The binder covered a surface of the Polynucleobacter MOSC domain-containing protein where a loop bearing a phenylalanine and a helix bearing proline and leucines flanked a cluster of arginines. All structures and outcomes here were computational predictions, with nothing measured at the bench.

Target sequence: MPHIHSIYIAPFAGKAMLQIPSAEIIAGEGIKGDRYATSQGAFSGSIPTKIRHISLIATSGIDDANQALKNLISKPFLEAETRRNIVMQNISAQDLNDLVGVVFYLGRLKFKGIELCTPCERPAKLLGRIHFLDAFENRGGLRAEAYESGVLSCGNTLSIVRPNSL

Starting minibinder, 77 residues: MKILEGAEPFPMTDSELFDFMEDVVYPMGVLSEKEVEKNEEYVVKEYKLESGMKVYIKAQKDPSGEYDFIVYIKPEN

Predicted structure:
Amino acid sequence: MPHIHSIYIAPFAGKAMLQIPSAEIIAGEGIKGDRYATSQGAFSGSIPTKIRHISLIATSGIDDANQALKNLISKPFLEAETRRNIVMQNISAQDLNDLVGVVFYLGRLKFKGIELCTPCERPAKLLGRIHFLDAFENRGGLRAEAYESGVLSCGNTLSIVRPNSL
Amino acid sequence: MKILEGAEPFPMTDSELFDFMEDVVYPMGVLSEKEVEKNEEYVVKEYKLESGMKVYIKAQKDPSGEYDFIVYIKPEN
């Protein structure tokens, strides 16, 4: 069954992601203590706040990206380096991407997929990073809106149907 | 700011700039981040990377309103 493998947060933009065993979700905001919950990017300003409550990525997508990079980098790209909050196991990157516009549940908590995480290629090329973007093409992850407050833990399952109380 | 003179403009939405920082810049290993200029129209930040490279990033409000930002990037080894 698709389930949460690991959870990461960073308190501010640019800080390293830290693994945590469980996350407090605040409906309408994101993960308590994460930079997403402040609705502030590195270059915040007068523009409307985008919905970025949480981000998800599949372990199979990270594994496939590392396979594509194996002759280009000296060590595998780590889960924390993806800077996604929720690392999912037993789900394909394609099936995760198909959650755009879809209501889904992590454990008992309701979310809705909003958009894929897709950085711009031309500025990445300027910094010599295009091969990382290529490796994560169609496997870079999903942003989602949090509808319900509560706690997520590693091992909580993903479903598209509201789970039974038991 | 003279270091960004002649840099190529990159129109970006807020999401695109956020993803660029998260997926391109921050994974390069940022040792320090410094705001070197700011006003009503733009902000310029200096990033010192673990490699010893510096990257200057200017994010300007898009005067046309078609995008959220016009972004200028200048790597300096």

The binder's first helix lay across this surface, supported by its strands. Each design was made from the best one so far, the parent, and compared with it. Residues are the binder's unless marked as the target's.

The predicted effect of E16A/L17K/I73E on binding was a reduction. In the parent, helix residues E16 and L17 had touched target C120 and F43 respectively, and strand residue I73 had rested on target P123, L126 and L127. The design had no reliable pose. Putting charges against nonpolar patches was a plausible cost, though no single swap could be blamed.

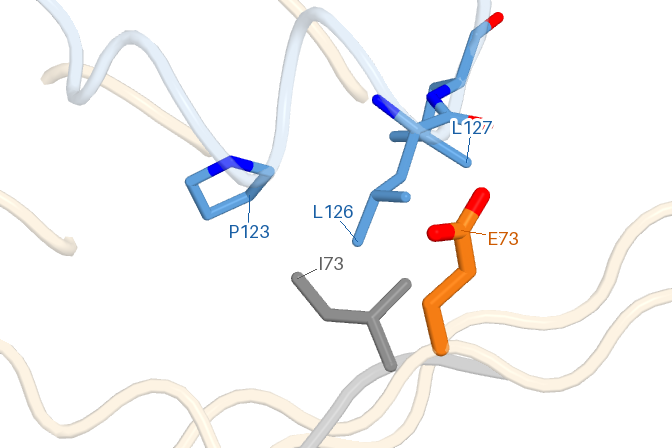
I73E beside target P123, L126 and L127, with the old side chain gray, the new one orange and target residues blue. Each close-up shows one of several predicted models, with close polar atoms joined by dashes; the discussion ignores those that don't recur across predictions.

E16Q/K61F was classed as neutral for predicted affinity. Q16 shed the negative charge and still touched target C120. On the fourth strand, K61 had lacked a steady partner, whereas the F61 ring reached target S46 and I47. That added contact brought no evident benefit, and the parent stayed.

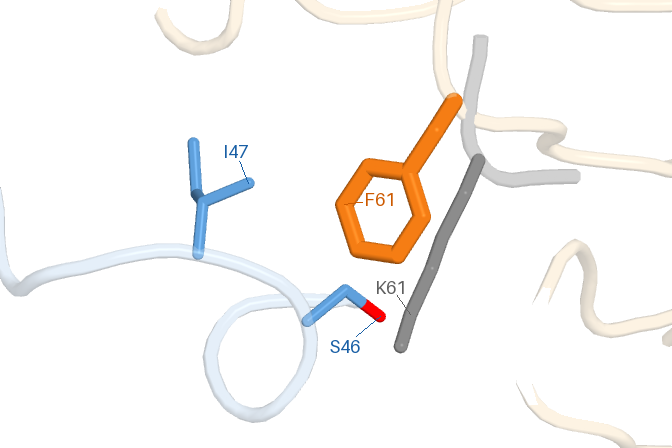
K61F with target S46 and I47.

Predicted affinity after F20L/Y67Q stood above the parent's, and both swaps were carried forward. In the helix, F20 had pressed against target P123 and L127, while the smaller L20 only grazed target P119 and P123. Loop position 67 had no steady contact either way. The contacts did not explain the gain, although a leucine may have crowded the target's helix less.

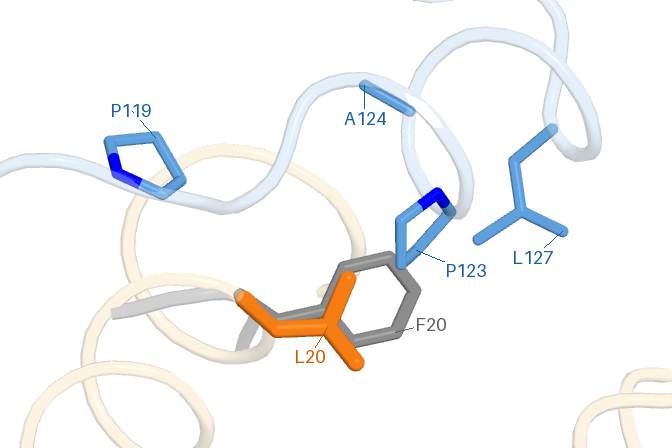
F20L with target P119, P123, A124 and L127.

For E16Q/E66K, the computed call was improved binding, making this the new parent. Q16 again kept the contact with target C120, and loop position 66 stayed clear of the target. Both swaps removed negative charge, but with their contacts unchanged, the source of the gain remained uncertain.

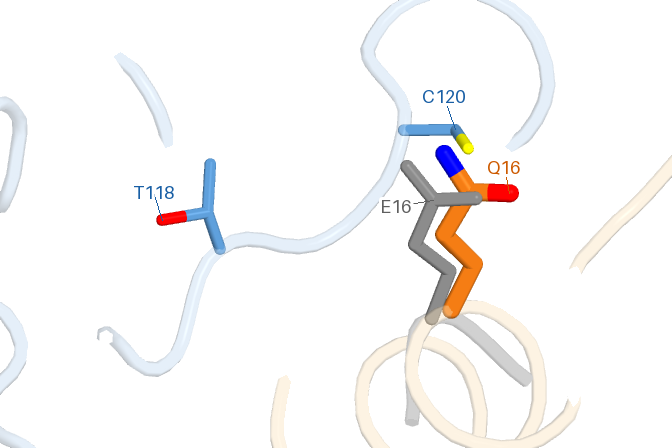
E16Q with target T118 and C120.

The modelled effect of Y26I/K45Q was neutral, so neither swap was kept. Helix residue Y26 had covered target A13, G14 and R83, and I26 retained the latter two. On the third strand, K45 had hydrogen-bonded to the target A42 backbone and touched target F43; Q45 lay against both without that bond. Neither the aromatic ring nor the hydrogen bond seemed essential.

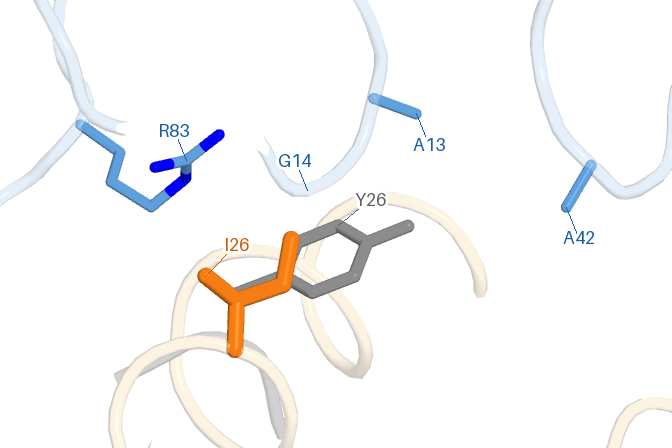
Y26I with target A13, G14, A42 and R83.

M28N/A59E fell in the affinity-reducing class of predictions and was dropped. Helix residue M28 had leaned on target L127 and R129, whereas N28 hydrogen-bonded to the target L127 backbone. Strand residue A59 had touched target F43, whereas E59 hydrogen-bonded to target S46. The new bonds apparently did not repay the lost nonpolar packing, perhaps because polar groups must shed water to form them.

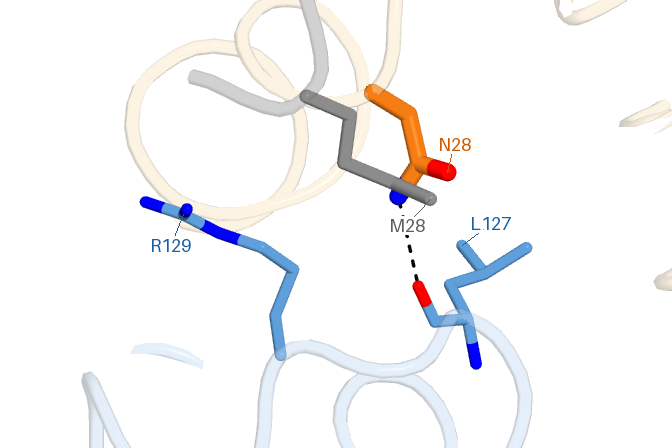
M28N with target L127 and R129.

After I3V/L17A/K61F, predicted affinity rose above the parent's, and all three swaps were adopted. Loop position 3 remained away from the target. A17 still touched target F43 despite its smaller size, and F61 settled on target S46, which K61 had only brushed. Elsewhere, D14 gained a hydrogen bond to the target A42 backbone, F18 reached that same residue, and K38 bonded to target S44, while V43 and K45 left target F43. Alanine may have made room for this target loop to settle differently, but its share was not isolated.

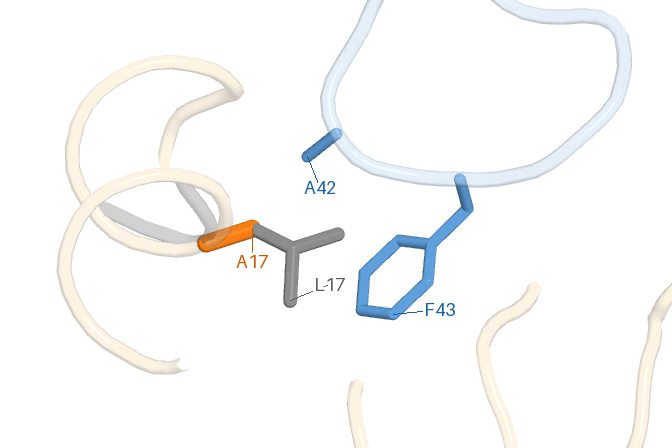
L17A with target A42 and F43.

The prediction for A17N/D19E was weakened binding, leaving the parent in place. Polar N17 lost target F43. E19, in the same helix and one carbon longer than aspartate, kept the salt bridge to target R143 but lost the hydrogen bond to the target T118 backbone. The recently gained contacts with target A42 and S44 also vanished. Preserving the charge at 19 had not preserved its geometry, though either swap could have caused the decline.

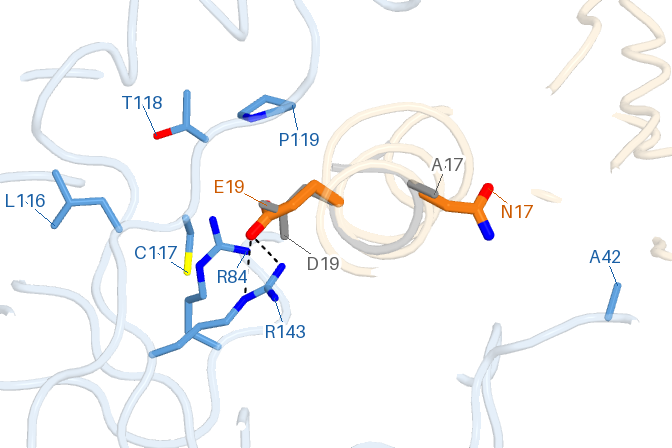
D19E and A17N with target A42, R84, L116, C117, T118, P119 and R143.

The predicted effect of Q16L/E22Q/E35Q was a large reduction, and the design was discarded. In the parent, Q16 had touched target C120, helix residue E22 had formed salt bridges with target R35 and R83, and strand residue E35 had grazed target S44. No dependable pose emerged. Neutralizing E22 was the likeliest culprit, since an amide cannot offset the arginines' charge, but it was not tested alone.

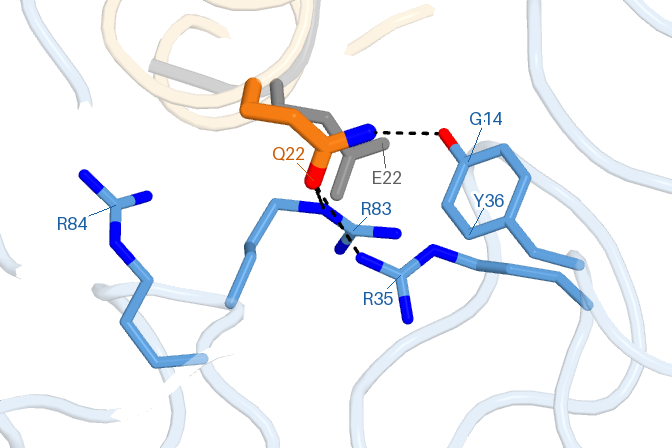
E22Q with target G14, R35, Y36, R83 and R84.

A17L/L20F/F61K was classed as strongly affinity-reducing in the prediction and was not kept. These reversions left L17 on target F43, returned F20 to target P123 and L127, and took position 61 off target S46. K45 regained its bond to the target A42 backbone, but D14, F18 and K38 lost their contacts with target A42 and S44. The result supported the earlier swaps as a group and suggested that more bulk on the helix did not mean a better fit.

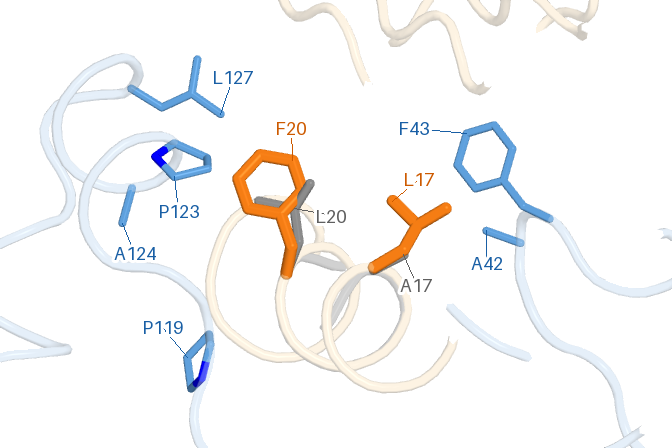
L20F and A17L with target A42, F43, P119, P123, A124 and L127.

Computed affinity after E8D/M21V stood far below that of the parent, which was retained. On the first strand, the shorter D8 lost the salt bridge E8 had made with target R122. V21 still touched target F43, as M21 had. Besides the lost bridge, valine's shorter reach and poorer suitability for a helix could have contributed.

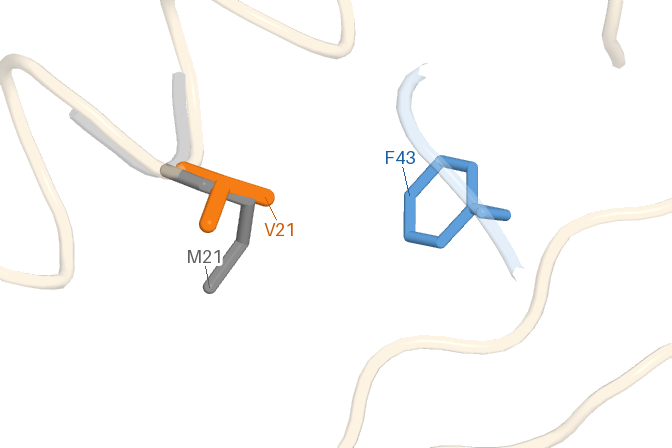
M21V with target F43.

For F18E/E40P/F69Y, the predicted call was unchanged binding, and the parent stayed. Helix residue F18 had nestled against target Y36, A42 and R52. E18 kept those neighbours and added hydrogen bonds to target Y36 and the backbone of target A42 and F43. Strand residue Y69 stayed on target F43 and turned its packing with target S46 into a hydrogen bond, while loop position 40 had no steady contact before or after. The site around 18 seemed to accept either a ring or a well-bonded carboxylate.

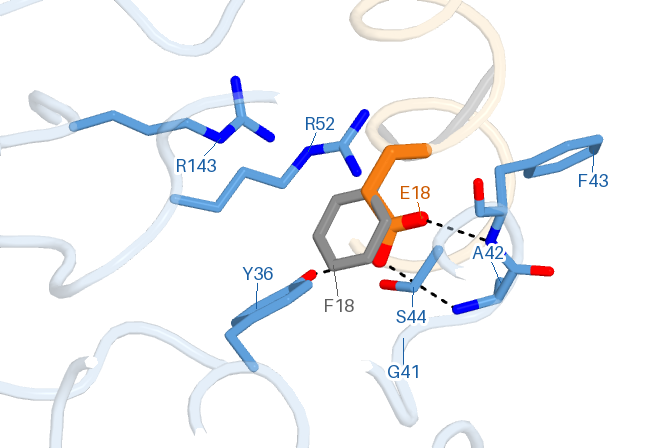
F18E with target Y36, G41, A42, F43, S44, R52 and R143.

The modelled effect of F10V/F18E/M21A was a large loss of affinity, so it was set aside. Strand residue F10 had spanned target R122, P123 and L126, but V10 merely skimmed the arginine. A21 kept only faint contact with target A42 and F43. E18 made the same bonds as in the previous, neutral design, which pointed toward the shrinkage at 10, 21 or both.

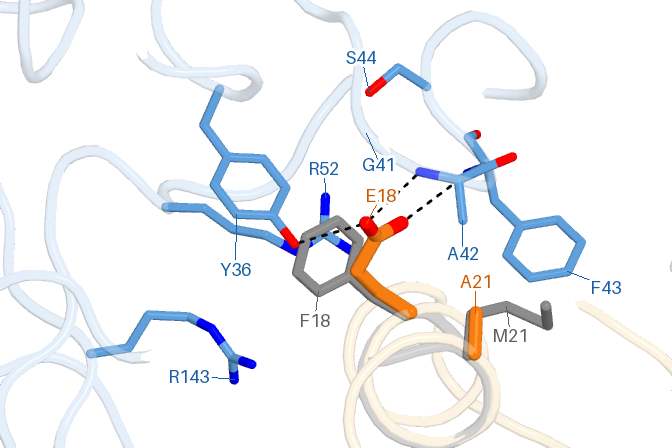
F18E and M21A with target Y36, G41, A42, F43, S44, R52 and R143.

D14G/E22D/I57F ranked as strongly affinity-reducing in the prediction and was dropped. Glycine, which tends to destabilize helices, gave up D14's salt bridge with target R52 and its bond to the target A42 backbone. D22 kept the bridges to target R35 and R83, and strand residue F57 stayed on target F43. D19 also lost its bond to the target T118 backbone. Losing D14 was the most apparent explanation, though the other swaps were not cleared.

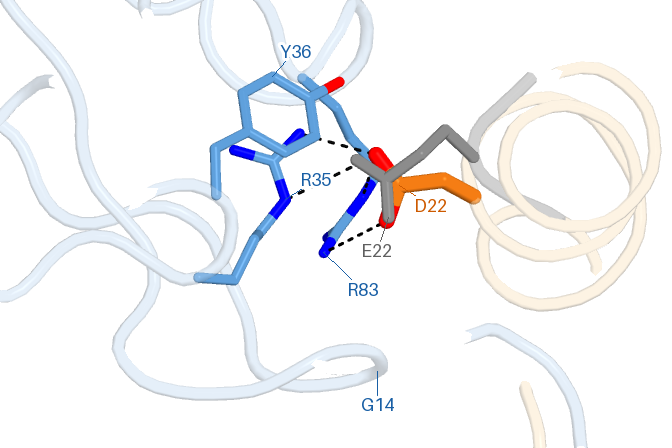
E22D with target G14, R35, Y36 and R83.

Predicted affinity after M1L/P9V/S64T stood above the parent's, and the swaps were kept. Loop positions 1 and 64 had no steady target contact, while V9 newly grazed target R122. E8 traded its salt bridge with that arginine for packing on target L126, and M12 regained target P123. Valine suits a strand better than proline and may have helped this one settle. The gain also suggested that the E8 bridge was dispensable.

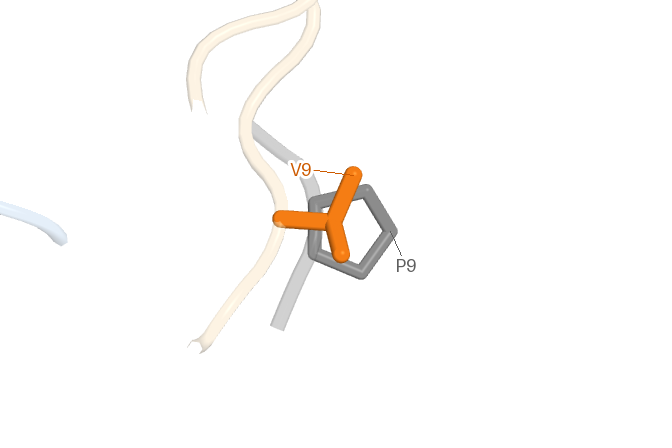
P9V, with no target residue close enough to be drawn.

That design was the best overall, with a confidently modelled interface and far better predicted binding than the start. It carried M1L/I3V/P9V/E16Q/L17A/F20L/K61F/S64T/E66K/Y67Q.

Final sequence: LKVLEGAEVFPMTDSQAFDLMEDVVYPMGVLSEKEVEKNEEYVVKEYKLESGMKVYIKAQFDPTGKQDFIVYIKPEN

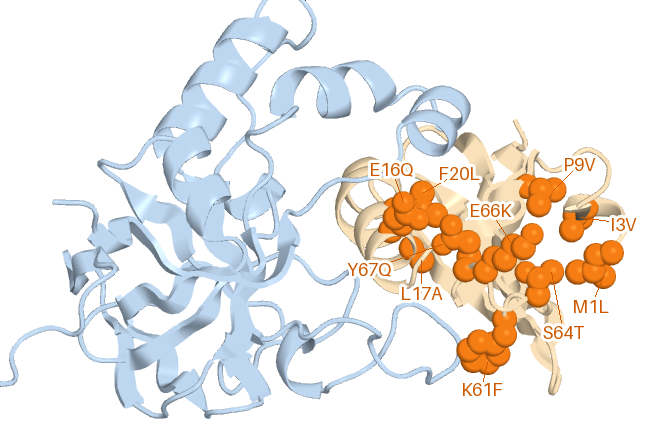
The whole final complex, with the target pale blue, the binder pale orange and side chains that differ from the start as orange spheres.

Taken together, the predictions favored acidic helix residues facing the target's arginines: D14 at target R52, D19 at target R143, and E22 at target R35 and R83, alongside the untested D23 at target R84. Aspartate at 19 also reached the target's backbone, a bond glutamate missed.

They also favored nonpolar cover on both flanks. F10, V24, M28 and I73 lined the target helix from R122 to R129, while A17, M21, I57, A59 and F69 surrounded target F43. The preferred combination had alanine at 17, leucine at 20 and phenylalanine at 61, while positions 18, 26 and 45 appeared more tolerant. Although every swap was tested in combination, the pattern argued against removing the helix's salt bridges, shrinking F10 or M21, restoring bulk at 17 and 20, or putting polar side chains at 17, 28, 59 or 73.